# Reading the interface between a minibinder and the peptidase ImmA

The target, the Zn-dependent peptidase ImmA (M78 family) from Bacillaceae: MRANTLFSVDKIEIEANTFAIELLLPDDVIIQYQGTDLTIYDVAKMYSVPQELVHLKNFNHETERIFV

The starting minibinder, 93 residues long: SLYSEEELEEIGELWAEYVERKYIRGLSSKQRKRALKRIDRYLDLAENEPEKFDRYVRTAFGDEIESEEEFREFKKKFLYGLKAAAAILEAQQ

Computed backbone of the complex, before any changes:
């Protein structure tokens, strides 16, 4: 737990889940489905990424150059 | 700065362990290899295209970063987390 020793548990968990979504559903995966009628939630399901993580994903077109 | 370098490393390691336990452990071998390849691409980006890496970190953690000091801390946490996650996944190959 260490909730009030070194780290806030809630903050660290949010950060860890943000880290998780970036490993499991990076921008270069999502960009492959641009122009389709699929939602980010549909794509997450296709890749076995838990639906509850999707709200943490920040997607932005400037990041596409990182993975091209 | 809220954290020492050692604490930032510990946080990154905690992220990697959390993600392995909660999300990676159930993945197929193919999905695990994909995750490792993506980690390696992030690490390569950090070394070879640091401005692009910085933009990625700012976008990914933008809801949590409130200052330049926090940005620098998130960069270190992310780098440590990537290295730790790679080590975990490599050990599972």

The site centers on a target helix that displays nonpolar Ala16, Phe19, Ala20, Leu23 and Leu24 among polar Glu15, Asn17 and Glu22. Nearby lie the target's Pro26, Asp28 and loops bearing Ser48, Pro50 and Asn58. All structures and binding outcomes here are computed, with no experimental measurements behind them.

Each mutant is built on and compared with the template, the best design so far, which at first is the starting sequence.

## The Asp28 edge and the helix 1 face

Would E10D/R41K be expected to make binding worse or better? Neither. Binder Glu10 only grazes target Leu6 and Phe7, and the shorter aspartate has no lasting contact. In binder helix 2, Lys41 keeps the salt bridge that arginine makes with target Asp28. Both mutations preserve charge, which plausibly explains the tie. The template stays.

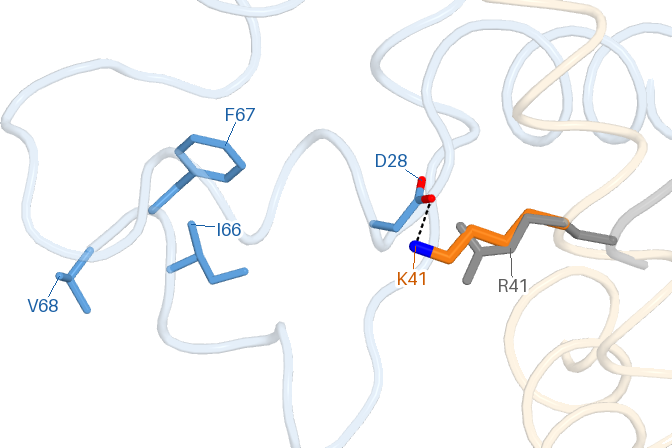
R41K beside target Asp28, with the old side chain gray, the new one orange and target residues blue. Each close-up shows one of several predicted models, with close polar atoms joined by dashes; only those that persist from model to model count as bonds in the text.

Is R41E/Y42I predicted to bind more tightly or more loosely than the template? About equally, so it is not adopted. Binder Glu41 puts a like charge near target Asp28, while Ile42 gives up tyrosine's hydrogen bond to the target's Glu22 backbone and its packing against Leu23. Those interactions may be dispensable, or new ones, such as binder Leu27 against target Leu24, may compensate.

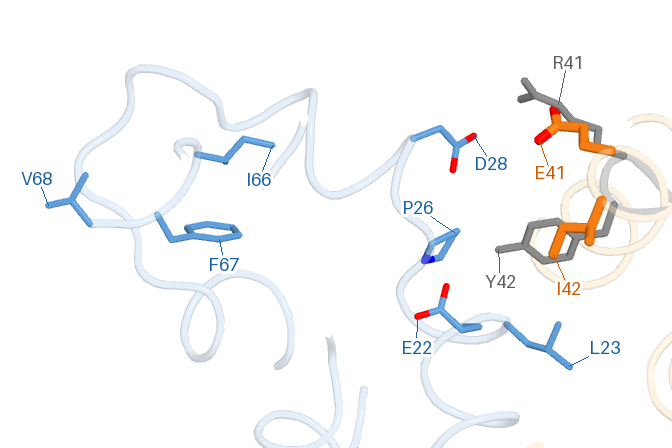
R41E/Y42I with target Glu22, Leu23, Pro26 and Asp28.

Does Y23L/R41E/T59L outperform the template in modelled binding? No, it underperforms. Binder Tyr23 hydrogen-bonds to target Asn17 and rests against Ala20, Leu24, Pro50 and Leu53; leucine loses the bond and the reach to Leu53. Binder Glu41 again faces target Asp28, and Leu59 keeps its backbone bond to target Asn58 but stops packing there. Since R41E is tolerated in the previous mutant, suspicion falls on the other two mutations.

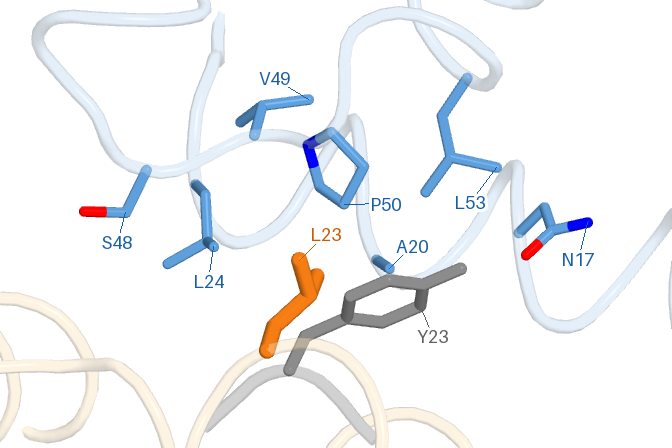
Y23L among target Asn17, Ala20, Leu24, Pro50 and Leu53.

What is the computed verdict on I11F/L27E/F74T? Much weaker binding. In the template, binder Ile11 lies against target Phe7, binder Leu27 skims target Leu24, and binder Phe74 meets target Glu15. The mutant cannot be placed reliably on the target, so there are no new contacts to explain the loss.

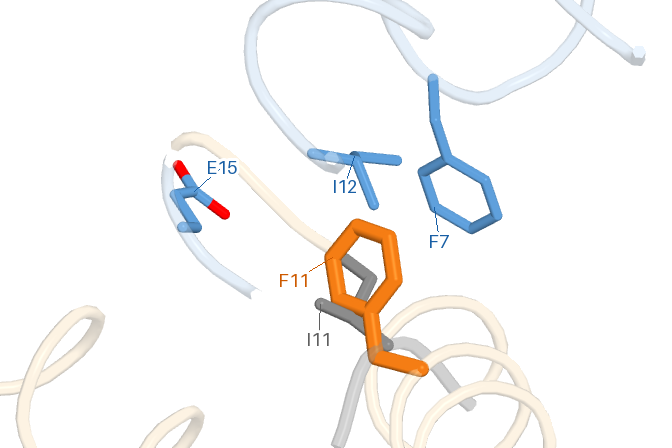
I11F laid onto the template's pose, near target Phe7, Ile12 and Glu15.

Would Y23I/G81W/L82V worsen or improve predicted binding? It worsens it greatly. Of tyrosine's partners, binder Ile23 retains only target Ala20. In binder helix 4, Val82 still meets target Phe19, and Trp81 adds a large ring against target Glu15 and Phe19. Binder Val19 meanwhile loses target Phe19 and Ala20, suggesting that the shortened position 23, the added bulk or both unseat helix 1.

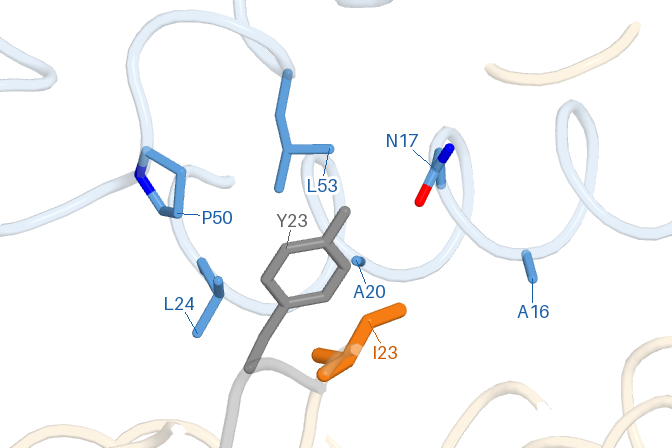
Y23I with target Asn17, Ala20, Leu24, Pro50 and Leu53.

Relative to the template, is E7I/I11L modelled as tighter or looser? Looser. Binder position 7 goes from a faint touch on target Leu6 to no stable contact. Binder Leu11 loses isoleucine's packing against target Phe7 and only brushes Ile12. Leucine and isoleucine are the same size, so branching may matter here, although the mutations are not tested separately.

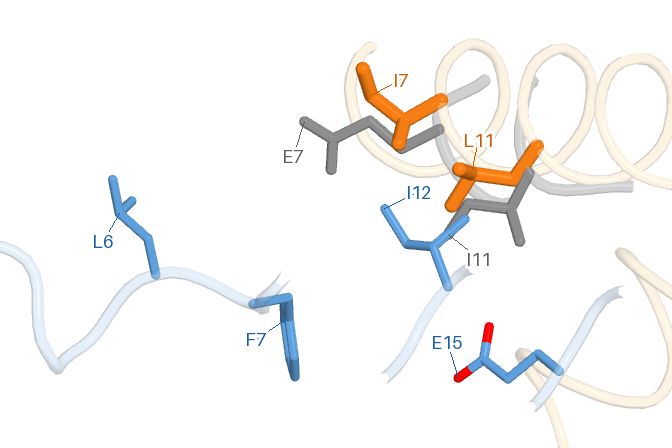
E7I/I11L near target Leu6, Phe7 and Ile12.

## Around target Phe19, Glu22 and Pro26

Is Y42L/L45Q/Y56W expected to outperform the template? Yes, it is. Binder Trp56 keeps tyrosine's hydrogen bond and packing with target Glu22, offering a ring NH and a broader surface. Binder Leu42 trades target Glu22 and Leu23 for Pro26, a suitably nonpolar partner, while position 45 has no steady contact before or after. Elsewhere, binder Phe61 gains target Glu15, binder Phe78 gains target Glu22, and binder Gln31 bonds to target Ser48. The fit may be closer overall, though no single mutation can claim the credit. All three are carried forward in the new template.

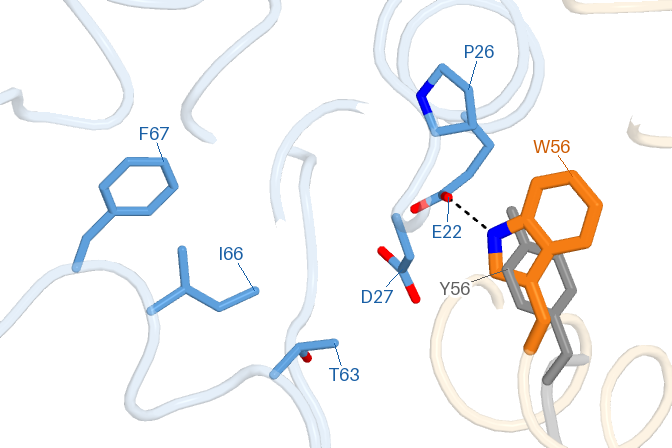
Y56W beside target Glu22, Pro26 and Asp27.

What do the predictions make of Y3M/L27R/F61M? Far weaker binding. Binder Met3 loses tyrosine's packing and hydrogen bond with target Leu6, and binder Met61 loses phenylalanine's hold on target Glu15 and Thr18. Binder Arg27 gains a bond to the backbone of target Ser48, but binder Tyr18 parts from target Asn17. Flexible methionine may be a poor substitute for a flat ring at either position.

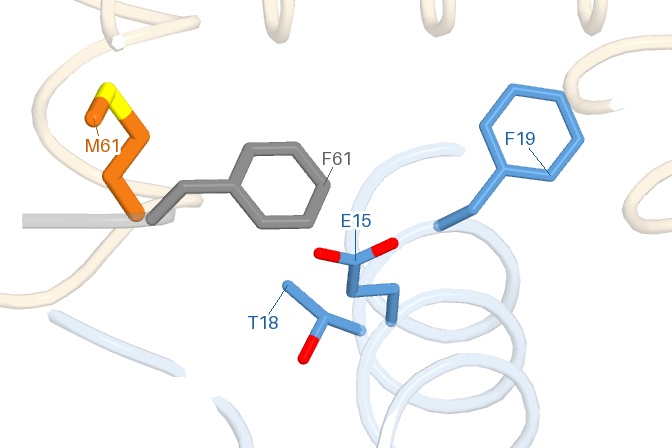
F61M with target Glu15, Thr18 and Phe19.

Would R38L/F78W make for a worse or a better binder in the model? A worse one. Binder Leu38 keeps target Pro26 and adds Val29, and binder Trp78 meets target Phe19 and Glu22 as phenylalanine does. The salt bridge from binder Lys77 to target Glu15 disappears, but the contacts at the mutated positions do not explain the decline.

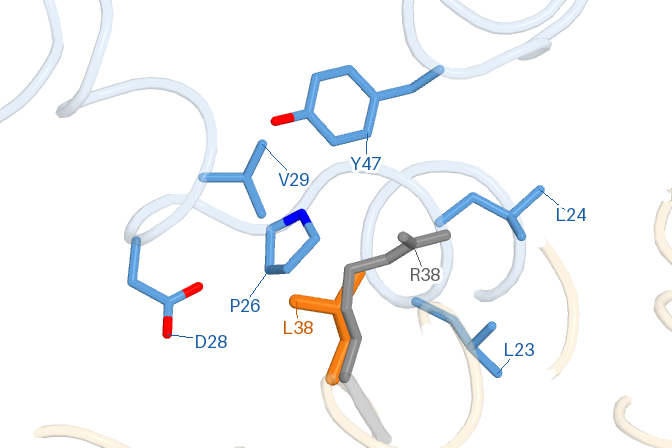
R38L near target Pro26, Asp28 and Val29.

Is the predicted binding of Q31H/R38V tighter or looser than the template's? Looser. Binder His31 keeps the hydrogen bond to target Ser48 and adds Tyr47, while binder Val38 touches target Leu23 as well as Pro26. However, binder Leu42, Phe61 and Phe78 lose target Pro26, Glu15 and Glu22, respectively. Local gains on helix 2 seem to cost packing elsewhere.

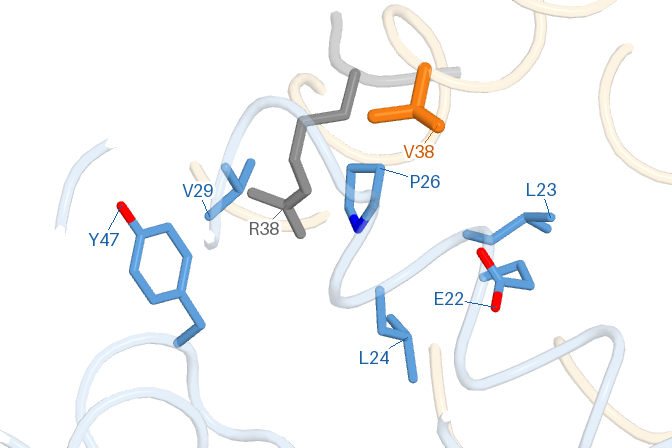
R38V with target Leu23, Pro26 and Tyr47.

Does R38W/R41N/F61Y beat the template in computed binding? No, it falls far short. Binder Trp38 spreads over target Glu22, Leu23 and Pro26, but neutral Asn41 cannot keep the salt bridge to target Asp28. Binder Tyr61 exchanges packing on target Glu15 and Thr18 for a hydrogen bond to Lys11. Binder Trp56 also loses its bond to target Glu22, so the larger rings may disturb their neighbors.

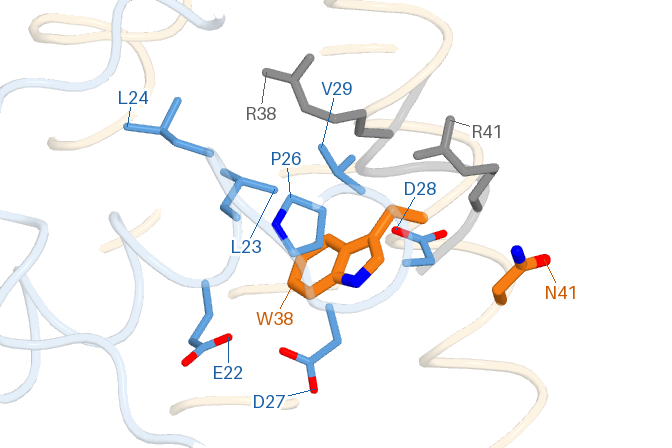
R38W/R41N beside target Glu22, Leu23, Pro26 and Asp28.

## Target Glu15 and the Asn58 loop

What is the modelled verdict on W15Y/A16M/F74H? Strongly unfavorable. Binder Tyr15 keeps tryptophan's partners, target Glu15, Ala16 and Phe19, and adds a hydrogen bond to Glu15. Binder His74 bonds to that same glutamate in place of packing against it, and binder position 16 still only skims target Phe19. The new bonds may not repay the smaller rings' loss of buried surface.

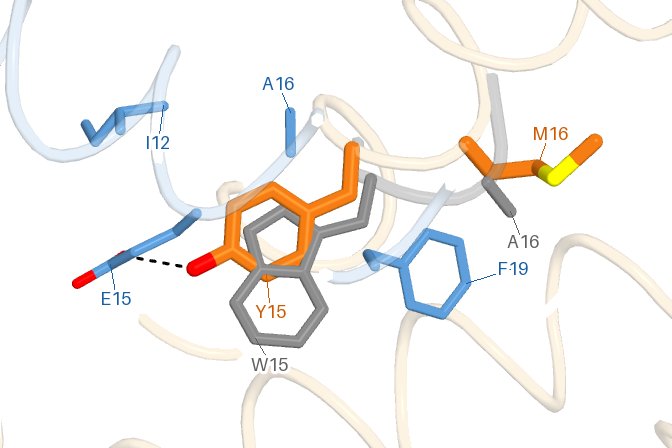
W15Y/A16M facing target Glu15, Ala16 and Phe19.

Should L42I/F74R be expected to hurt or help binding? To hurt it. Binder Ile42 still meets target Pro26. Binder Arg74 replaces ring packing with a salt bridge to target Glu15, and binder Glu64 no longer sits near that like charge. The electrostatics look better, so the cost may lie in the lost ring or in the altered branching at position 42.

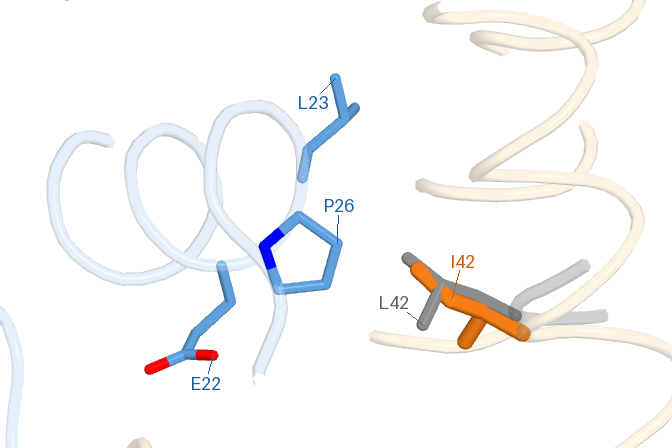
L42I with target Glu22, Leu23 and Pro26.

Against the template, is W56R/T59R computed to be tighter or looser? Looser. Binder Arg56 leaves target Glu22 for a salt bridge with Asp28, which binder Arg41 loses. Binder Arg59 pairs with target Asp27, giving up threonine's contacts with target Asn58, Phe59 and Asn60. Long, flexible cations apparently do not replace the close fit of the original helix 3 residues.

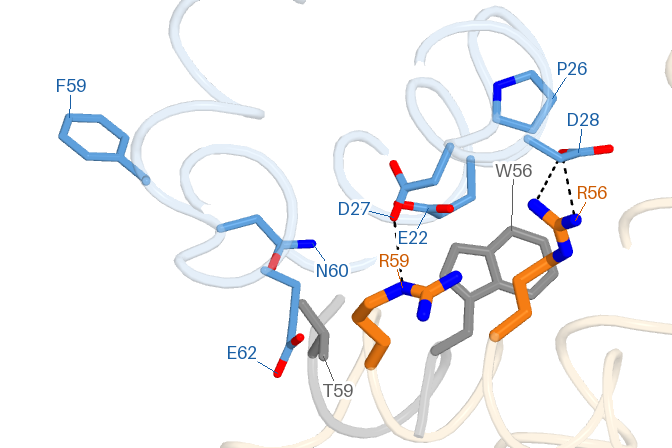
W56R/T59R near target Glu22, Asp27, Asp28 and Asn60.

Is it fair to say that L2I/F78Y outperforms the template in predicted binding? No, it does far worse. Binder position 2 has no stable contact either way. Binder Tyr78 keeps target Phe19 but loses Glu22, and the hydrogen bonds from binder Trp56 to target Glu22 and from binder Thr59 to target Asn58 vanish. A plausible reading is that the added hydroxyl fits poorly in this packed region.

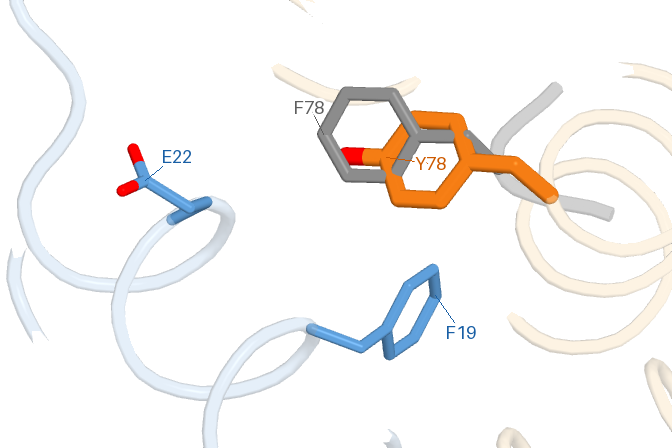
F78Y beside target Phe19 and Glu22.

How is Q31F/T59R/G81A predicted to fare? It binds much more weakly in the model. Binder Phe31 swaps the bond to target Ser48 for packing on Tyr47, and binder Arg59 retains only packing on target Asn60. Binder Ala81 now presses against target Phe19, which binder Trp15 loses. Both the weakened loop contact and crowding by the new methyl group could contribute.

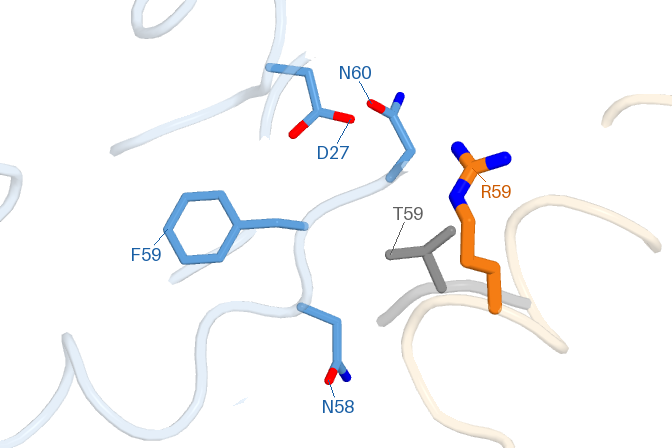
T59R with target Asn58, Phe59 and Asn60.

Would E64F/F74Y leave predicted binding worse or better? Better. Binder Glu64 holds a negative charge near target Glu15, whereas Phe64 packs against target Lys11, Ile14 and Glu15. Binder Tyr74 keeps ring packing on target Glu15 and adds a hydrogen bond, a combination that neither histidine nor arginine achieves there. Binder Phe61 also gains target Phe19, although binder Leu82 loses it and binder Lys77 loses its salt bridge. Relieving repulsion and covering the glutamate's carbon chain probably help, but the mutations' shares are unknown. Both join the template.

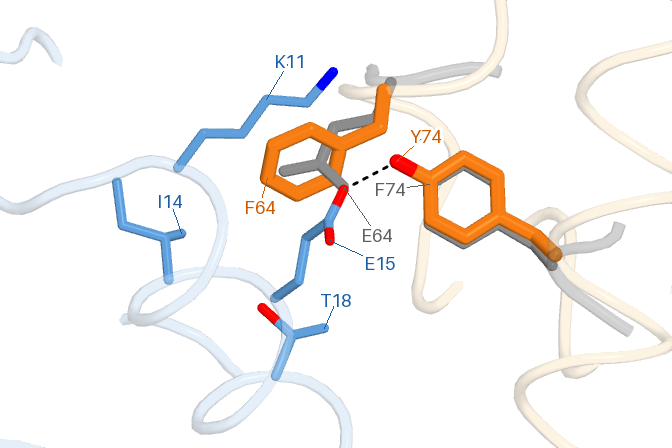
E64F/F74Y with target Lys11, Ile14, Glu15 and Thr18.

## Target Asn17 and the Ser48 loop

Is Y18M/Y23F/R38W expected to be tighter or looser than this template? Looser. Binder Tyr18 and Tyr23 each hydrogen-bond to target Asn17, and neither replacement does. Binder Met18 shifts toward target Ile12 and Glu13, while binder Phe23 keeps its nonpolar partners. Wider packing by binder Trp38 and a new bond from binder Lys22 to target Asn17 do not rescue the mutant, hinting that the tyrosine hydroxyls matter.

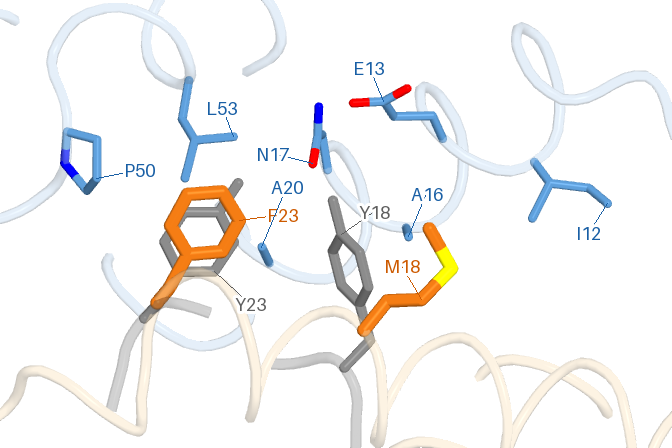
Y18M/Y23F around target Glu13, Ala16, Asn17 and Pro50.

Does Q31F/R34M surpass the template in modelled binding? No, it is on par. In this template, binder Gln31 only brushes target Ser48 and binder Arg34 has no steady partner. Their replacements merely graze target Met46, Tyr47 and Ser48, so there is probably little to gain or lose. The template is unchanged.

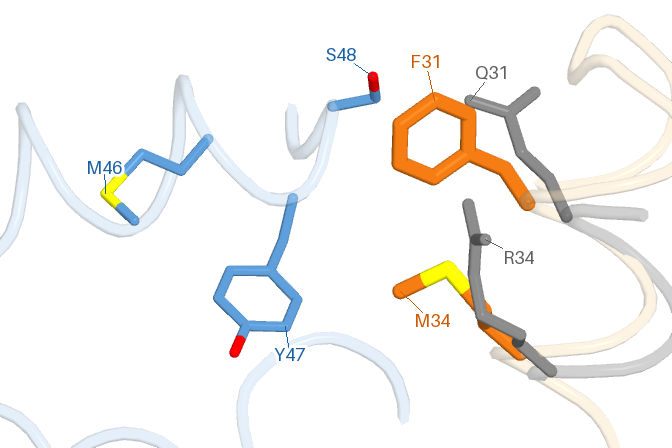
Q31F/R34M near target Met46, Tyr47 and Ser48.

## The whole interface

The best design overall carries Y42L/L45Q/Y56W/E64F/F74Y and is predicted to bind far better than the start, with a confidently modelled interface.

Its sequence: SLYSEEELEEIGELWAEYVERKYIRGLSSKQRKRALKRIDRLLDQAENEPEKFDRWVRTAFGDFIESEEEFREYKKKFLYGLKAAAAILEAQQ

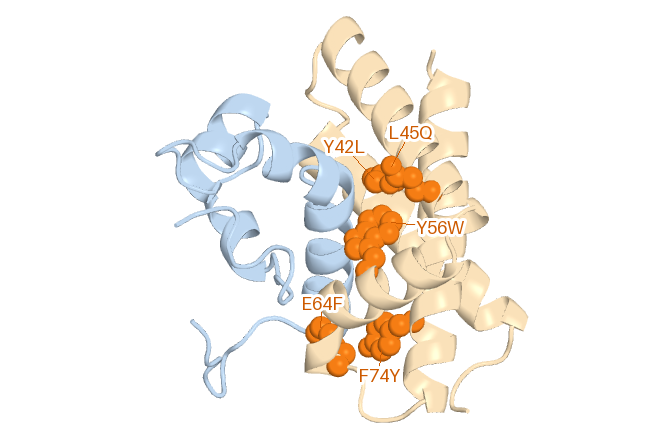
The final complex, with the target pale blue, the binder pale orange and side chains that differ from the start as orange spheres.

The predictions favor a binder that covers the target's central helix with aromatic rings, some also donating hydrogen bonds. On binder helix 1, Trp15 and Val19 cover target Phe19, while Tyr18 and Tyr23 bond to target Asn17. Binder Trp56 and Phe78 hold target Glu22, and binder Phe61, Phe64 and Tyr74 surround target Glu15. At the edges, the favored design sets a compact Thr59 against the target's Asn58 loop, and Arg38 and Leu42 against target Pro26. Binder position 41 appears more forgiving, despite its salt bridge.

Because the mutations come in groups, advice on single positions remains an inference. The predictions disfavor aliphatic residues at binder position 23, hydrophobic replacements for Arg38, arginine at 59, added hydroxyls at 61 or 78, extra bulk at Gly81 and a negative charge at 64. Above all, they favor polar bonds that come on top of ring packing over those made at its expense.